# Fitting a minibinder to the strands and loops of a beta-barrel

A phenylalanine sits in a loop of an outer membrane beta-barrel protein from Hydrogenophaga, offering its aromatic ring to two helices of a 69-residue minibinder. The barrel is our target, and the site runs from this loop across the neighbouring strands.

Target sequence: MKKIFVVSMLTLAALSAQAQSMYGDVAYQMFDADLATDPAAVRGIIGYKVNPNLAVEGMLGVGIRDGKDASFAIPTKVKLDRLAGIYAKSSFKLNDAFELYGRLGYVNYKVSATASYGGYSAKVSDSGSDVSYGIGASYYVSPSTSINVDYMDFGDLEGGLAVGVKFSF

Starting binder: MSKKKKEELLEKIKKAYKENKKSKSLKNFSYKATLALLMQIVEDNDDNPEIYEEAKKILEAFIKKRKSR

The two are predicted to dock like this:
């Protein structure tokens, strides 16, 4: 009986150790919008490695820093209501610590802007979809954790630099 | 007098708004919100020449800035 229990526990441990084809990635995504204050979003990615050089990714983002402008003495705010995307990520290790990657996919977004003056306010919003892509680099601080910097293009919405952390499972 | 001026100003603001409709940049959303605000201010004020002149000044500054690109 004790030998059967030990074998069962070792088998369960081995099955648990095989679940490492997935990763999570959280980043601060900036947008080059040429505003007085450019907007930014938190960007979350869950990825699944098909092989060492290719992954499929789902992305969600929400604005955490509103864009601000005061053109013509009228304060306006630009809000990133949501980003949602799906990507193929291709990656290549240069060495044990450095990895380059590219991302190509499709993004759906919603954006709103509000102008306020003299007790009046007006809001406009729109949604859209576009091809989205990026290029970046990872620096591995451990086998399962990297610091990442990338540039992402979100089509007509434009894009910018992002800095984040990736965790492999 | 002011009703005709109001309607002429609103048409100019609406035209500027439609011409900005084609761009989807984040900056252009800021511009659209400004123009929507001007429309609301002008629509809500039936006989106020001072408000119409201020809205017209803002619209003209907007048009001039866009043309300098």
């Amino acid at each position: 009986m004790k030998k059967i229990f030990v074998v069962s526990m070792l088998t369960l441990a081995a099955l648990s150790a095989q679940a490492q084809s997935m990763y999570g990635d959280v980043a601060y995504q900036m947008f080059d919008a040429d505003l007085a204050t450019d907007p930014a979003a938190v960007r979350g990615i869950i990825g699944y490695k098909v092989n060492p050089n290719l992954a499929v990714e789902g992305m969600l983002g929400v604005g955490i820093r509103d864009g601000k402008d005061a053109s013509f003495a009228i304060p306006t705010k630009v809000k990133l209501d949501r980003l949602a995307g799906i990507y193929a990520k291709s990656s290549f290790k240069l060495n044990d610590a450095f990895e380059l990657y590219g991302r190509l996919g499709y993004v759906n977004y919603k954006v709103s802007a509000t102008a306020s003056y003299g007790g009046y306010s007006a809001k406009v919003s729109d949604s859209g979809s576009d091809v989205s892509y990026g290029i970046g680099a990872s620096y591995y601080v451990s086998p399962s954790t990297s610091i990442n910097v990338d540039y992402m293009d979100f089509g007509d919405l434009e894009g910018g630099l992002a800095v984040g952390v990736k965790f492999s499972f | 007098m002011s009703k005709k001026k109001k309607e002429e100003l609103l048409e100019k603001i609406k035209k500027a708004y439609k011409e900005n409709k084609k761009s989807k940049s984040l900056k252009n959303f800021s511009y659209k919100a400004t123009l929507a605000l001007l429309m609301q201010i002008v629509e809500d004020n039936d006989d106020n020449p001072e408000i119409y002149e201020e809205a017209k000044k803002i619209l003209e500054a907007f048009i001039k800035k866009r043309k300098s690109r």

Every structure and binding effect described here is computed, not measured.

That ring is the target's Phe72, and it meets the binder's second and third helices. Helix 2 supplies most of the interface, from Leu26 in a hydrophobic patch to Leu37 and Ile41 beside the target's Tyr120. Each trial alters the best design so far, called the parent, and its changes carry forward only if predicted binding improves.

## Helix 2 along the strands

Trial 1 makes L26K and A36Q, and versus the parent it is predicted to bind far worse. The binder's Leu26 nestles among the target's Phe31, Ala33, Val78, Leu80, Val111 and Leu157, while Ala36 only grazes the strands. The variant cannot be placed reliably on the target. Burying a charged lysine in that greasy patch is a likely cause, though the larger Gln36 may contribute.

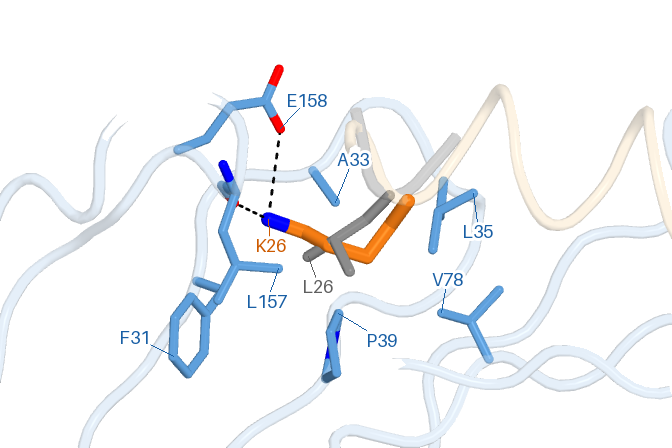
L26K near Phe31, Val78 and Leu157, with the old side chain gray, the new one orange and the target's residues blue. These views use one predicted model apiece and draw its polar contacts as dashes; the discussion ignores those that don't recur across predictions.

Were the binder to take on L37Q and N45Q, as in trial 2, the expected result would be a loss of binding. Leu37 lies over the target's Ala115 to Tyr117 and Tyr120 to Ala122. Glutamine forms hydrogen bonds to the backbone there, but these may not repay the cost of stripping water from its amide. In the following binder loop, Gln45 loses Asn45's hydrogen bond to the target's Tyr120.

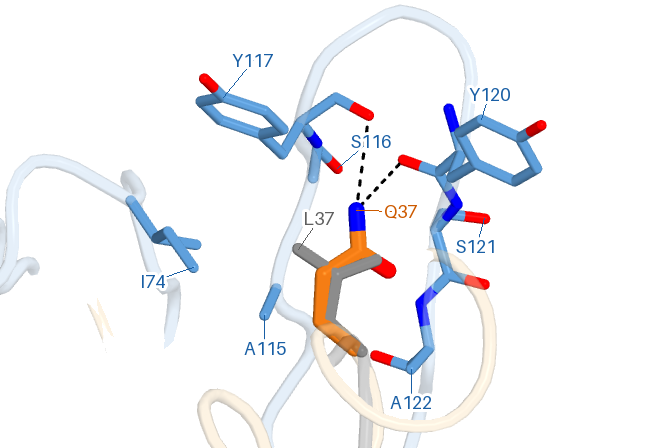
L37Q beside the target's Ala115, Tyr117, Tyr120 and Ala122.

Once L26F and L37T are made in trial 3, the modelled interaction stays about as strong as the parent's. Phe26 keeps leucine's partners and also reaches the target's Pro39. The shorter Thr37 gives up packing but bonds to the backbone of the target's Ala115 and Ala122. Both changes could be neutral, or they could offset each other.

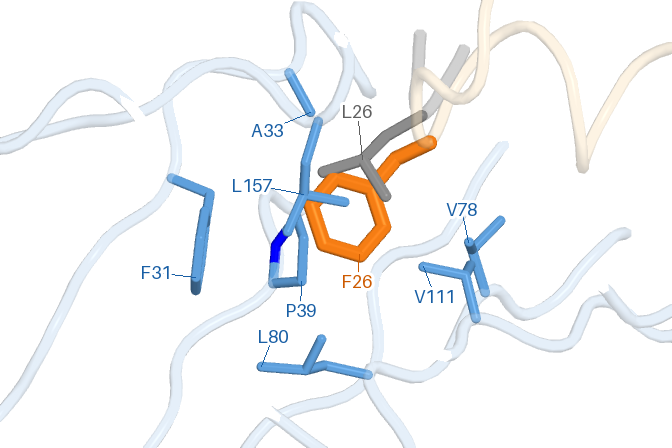
L26F among the target's Phe31, Pro39, Val78 and Leu157.

Trial 4's binder, with S25Q and T34V, is a predicted hit comparable to the parent. Ser25, just before helix 2, hardly meets the target, whereas Gln25 rests on its Glu158 and shares a backbone hydrogen bond with its Asp156. Val34 swaps a hydroxyl for a methyl and touches the target's Phe72 as well as Ile74. The extra contacts bring no evident net benefit.

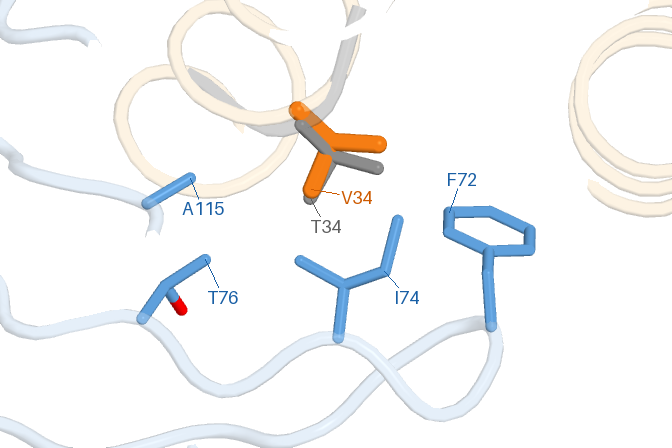
T34V beside the target's Phe72, Ile74 and Thr76.

Versus the parent, trial 5's pairing of F29E and F62W is computed to bind about equally well. Phe29 leans on the target's Val111 and Asp126. Glutamate spreads further and bonds to the backbone of Ser125 and Asp126, but repulsion from Asp126's like charge may cancel the gain. On helix 3, Trp62 takes over Phe62's contact with the target's Phe72.

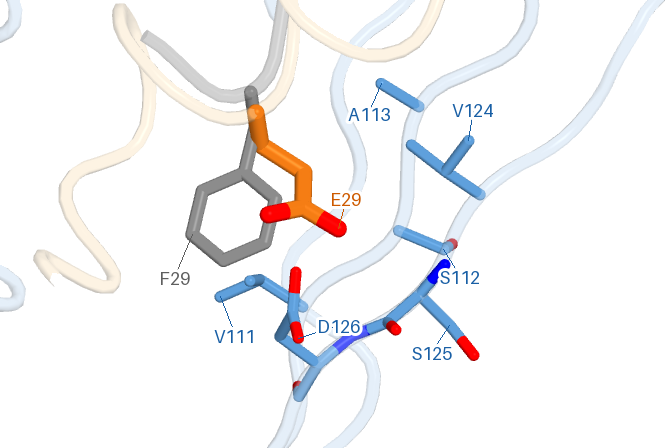
F29E near the target's Val111, Ser125 and Asp126.

With L37M and F62V in trial 6, the expected result is essentially no change in binding. Met37 trades the target's Ser121 and Ala122 for Ile74 and keeps a nonpolar cover over the strands. Val62 still reaches the target's Phe72, suggesting that this contact does not need a ring on the binder's side.

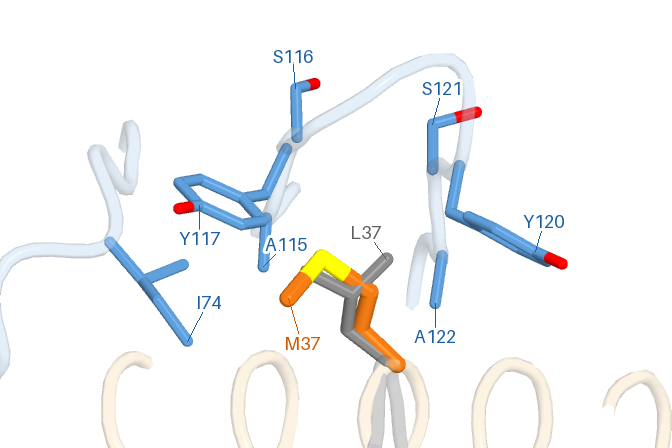
L37M with the target's Ile74, Ala115, Tyr117 and Tyr120.

Once trial 7 makes L26F and I41M, the predicted interaction is strengthened. Phe26 again adds the target's Pro39. Where Ile41 touches only the target's Tyr120, the longer, flexible methionine also reaches Tyr117, which gains a hydrogen bond from the binder's Glu54. Fuller packing at both ends of the helix plausibly helps, although neither change is tested alone. Both pass into the new parent.

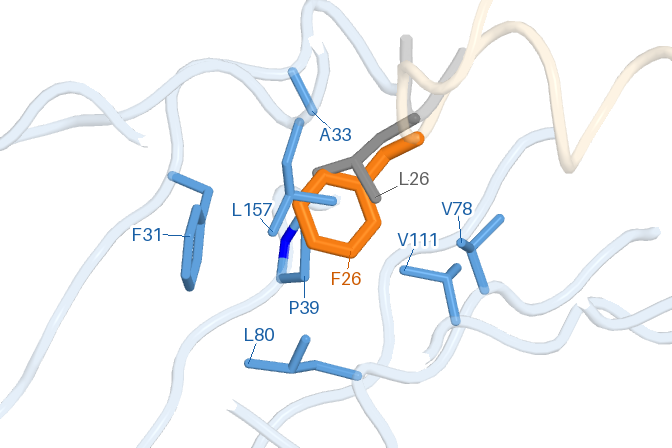
L26F framed by the target's Phe31, Pro39, Leu80 and Val111.

## The hydrophobic patch around the target's Phe31

The binder with F26G and A61P, trial 8, is a far weaker predicted hit than the parent. Glycine vacates the patch that Phe26 fills, only brushing the target's Leu35 and Val78. Pro61 loses alanine's faint contact with the target's Phe72. Both new residues tend to destabilize helices, so damage to the fold may compound the lost packing.

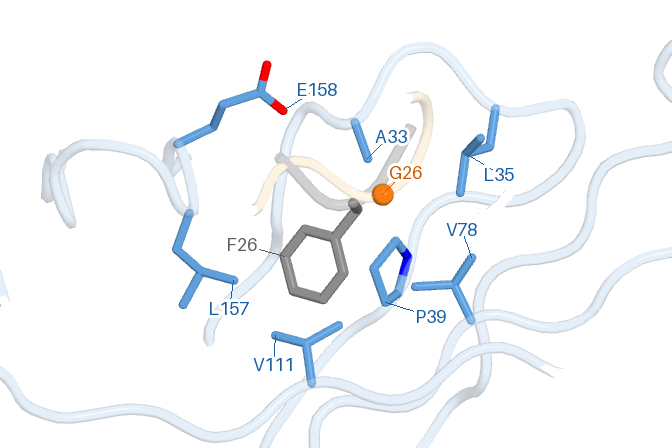
F26G near the target's Leu35, Pro39, Val78 and Leu157.

Versus the parent, F26P with A61V in trial 9 is modelled to bind about equally well. Pro26 retains only the target's Ala33, Pro39 and Leu157, and Val61 stays as marginal as alanine. The reduced packing does not explain the tie. One possibility is that proline's rigid, nonpolar ring suits the first turn of a helix.

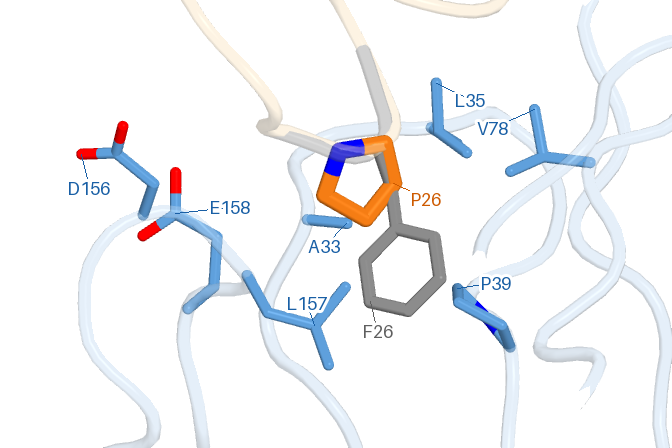
F26P beside the target's Ala33, Pro39 and Leu157.

Were the binder to adopt trial 10's F26Y and F62Y, predicted binding would be much the same. Tyr26 keeps phenylalanine's target partners apart from Leu80, and Tyr62 still rests against the target's Phe72. The added hydroxyls appear to be tolerated, but neither finds a hydrogen bond across the interface.

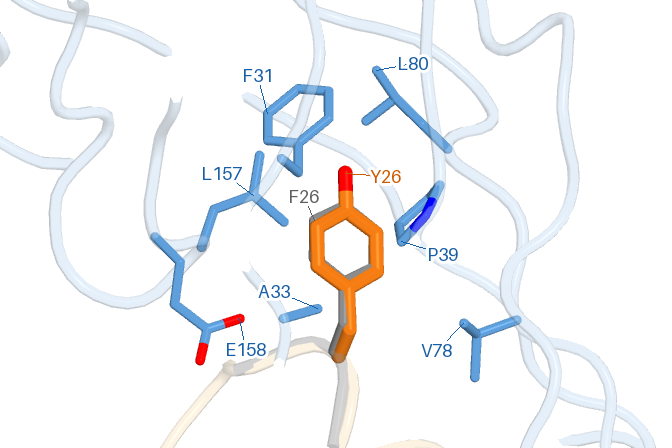
F26Y among the target's Phe31, Pro39, Val78 and Leu157.

## The acidic rim and the strand surface

Once K24Q and L37D are made in trial 11, the computed interaction is undermined. Gln24 exchanges lysine's hydrogen bond to the backbone of the target's Ser127 for one to Asp126, and removes a positive charge near acidic residues. Asp37 bonds to the backbone of the target's Tyr117 and Ser121 but packs less widely than leucine. Partly burying its charge is probably costly.

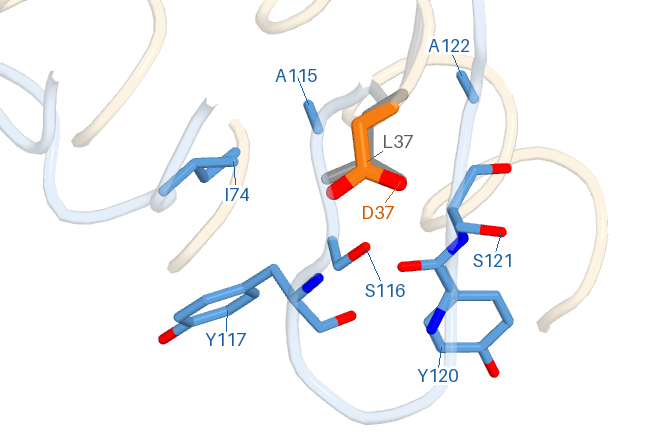
L37D against the target's Ala115, Tyr117, Tyr120 and Ser121.

Trial 12's binder, with K27N and F29Y, is a weaker predicted hit than the parent. Lys27 makes a salt bridge and a backbone hydrogen bond with the target's Asp34. The short, neutral asparagine loses both and touches only Leu35. Tyr29 gains a hydrogen bond to the target's Asp126 but leaves Ser125. The missing charge pair is a reasonable suspect.

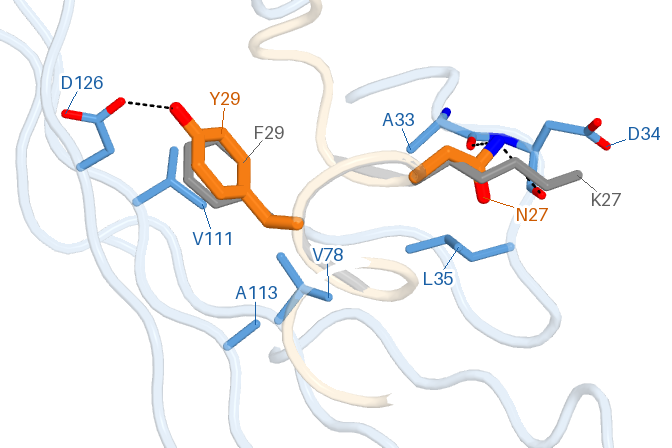
F29Y and K27N with the target's Asp34, Leu35, Val111 and Asp126.

Versus the parent, trial 13's combination of F26M and S30Y is expected to bind worse. Met26 lets go of the target's Ala33 and Val111. Tyr30 replaces serine's hydrogen bond to the target's Thr76 with broader packing and a bond to the backbone of Ser71. Its bulk may unseat the helix, or the thinner packing at position 26 may be responsible.

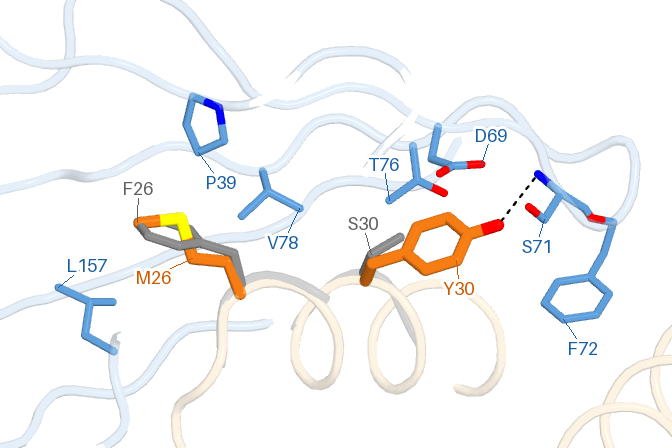
F26M and S30Y with the target's Pro39, Ser71, Phe72 and Thr76.

Were the binder to take on A33P and F62I, as in trial 14, the result would be a predicted loss of binding. The binder's Ala33 fits against the target's Ala113 and Thr114. Proline touches more of the strands, but in mid-helix it removes a backbone hydrogen bond and may cause a kink. In keeping with that, the binder's Ser30 and Leu37 both lose contacts. Ile62 stays on the target's Phe72.

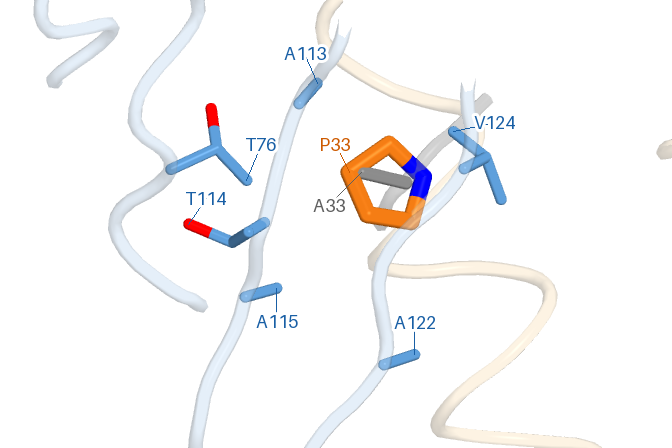
A33P over the target's Ala113, Thr114, Ala115 and Val124.

## Around the target's Phe72 loop and tyrosine pair

Once M41L and I58L are made in trial 15, the modelled interaction weakens. Leu41 still meets the target's Tyr117 and Tyr120, and Leu58, on helix 3, adds the target's Phe72 to Ile74. The binder's Lys65 loses its hydrogen bond to the target's Ser71, but that also happens in trial 9 without a net penalty. The contacts leave this result unexplained.

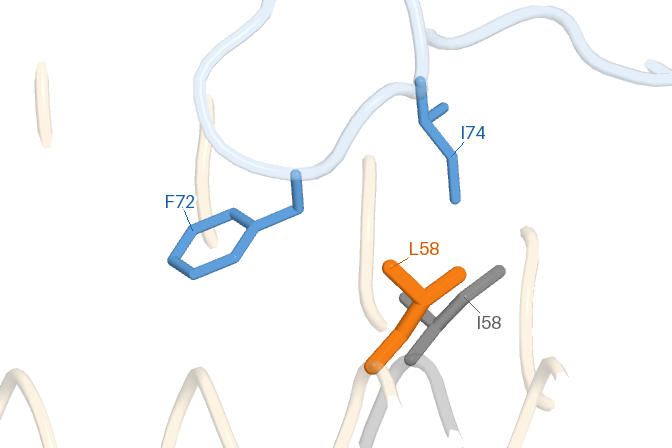
I58L beside the target's Phe72 and Ile74.

The binder with T34I and K65D, trial 16, is a stronger predicted hit than the parent. Thr34 only skims the target, whereas isoleucine settles against its Ser71, Phe72, Ile74 and Thr76. Asp65 keeps lysine's contact with Phe72 but not its bond to Ser71, and the binder's Lys27 switches its salt bridge from the target's Asp34 to Asp69. Filling a loose spot with nonpolar bulk is a plausible reason, though Asp65 may share the credit. Both changes carry forward.

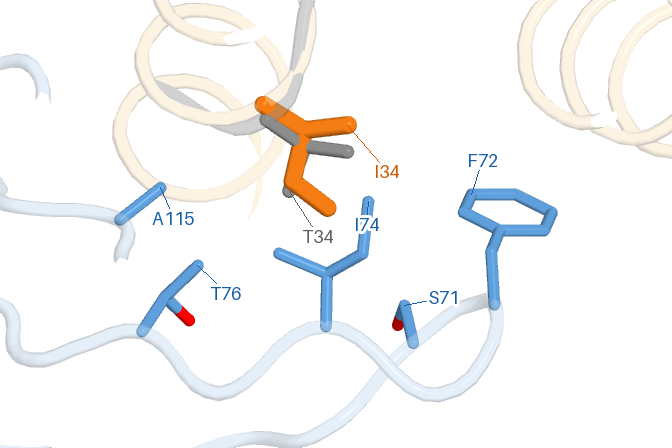
T34I with the target's Ser71, Phe72, Ile74 and Thr76.

Versus this new parent, I34Y with A61Q in trial 17 is predicted to bind far worse. Tyr34 still touches the target's Phe72, Ile74 and Thr76 but leaves Ser71, and the binder's Ala33 comes off the target's Ala115. Gln61 finds no lasting partner where alanine grazes the loop. These shifts are modest for so large a drop, so the idea that tyrosine is too bulky remains tentative.

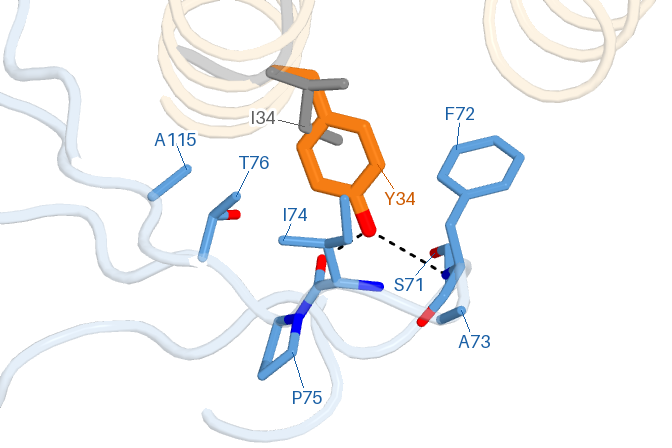
I34Y near the target's Phe72, Ile74, Thr76 and Ala115.

With S30A and L37T in trial 18, the expected result is an improvement in binding. Ala30 gives up serine's hydrogen bond to the target's Thr76, touches Phe72 and generally suits a helix better. Thr37 covers less surface than leucine, but again bonds to the backbone of the target's Ala115 and Ala122. Two small side chains may let the helix sit more snugly. L37T is also part of trial 3's tie, so the gain may depend on Ala30 or the changed parent. Both changes are kept.

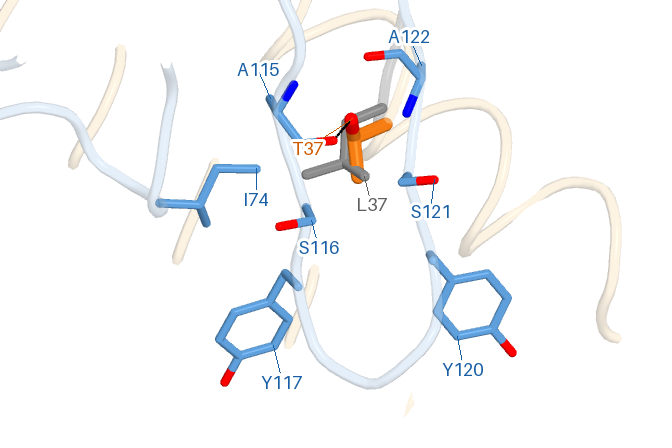
L37T with the target's Ile74, Ala115, Tyr120 and Ala122.

## The whole interface

The best design overall comes from trial 18 and carries L26F, S30A, T34I, L37T, I41M and K65D. It is predicted to bind far better than the starting binder, and its interface is modelled with confidence.

Final binder: MSKKKKEELLEKIKKAYKENKKSKSFKNFAYKAILATLMQMVEDNDDNPEIYEEAKKILEAFIKDRKSR

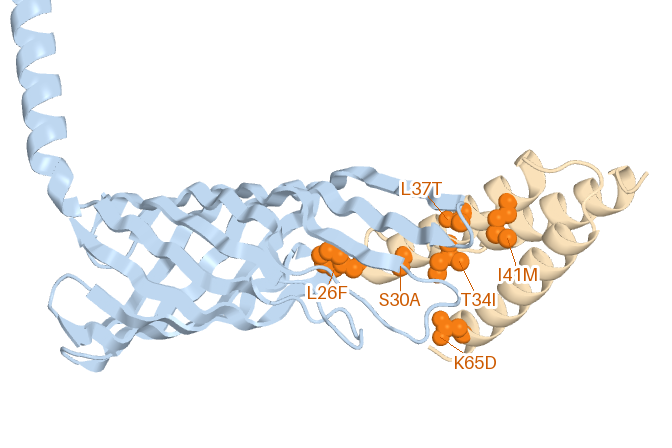
The final complex, with the target pale blue, the binder pale orange and side chains that differ from the start as orange spheres.

Because the changes come in pairs, preferences at single positions are inferences. The predictions favor a helix 2 with nonpolar anchors at binder positions 26, 34 and 41. Phenylalanine at 26 fills the hydrophobic patch, with tyrosine and proline apparently tolerated. Isoleucine at 34 fits against the target's Phe72 and Ile74, and methionine at 41 spans its Tyr117 and Tyr120.

Between those anchors, the predictions favor small residues at 30 and 33. Position 37 accepts leucine, methionine or a threonine that can bond to the target's backbone. Lysines at 24 and 27 complement the target's Asp126 and Asp34. On helix 3, the best design retains Ile58, while position 62 accepts a range of nonpolar and aromatic side chains.

The predictions disfavor designs with lysine or glycine at 26, glutamine or aspartate at 37, tyrosine at 30 or 34, or proline within a helix at 33 or 61. What they favor for this target is an intact helix whose side chains match the available space, with charges left at the rim.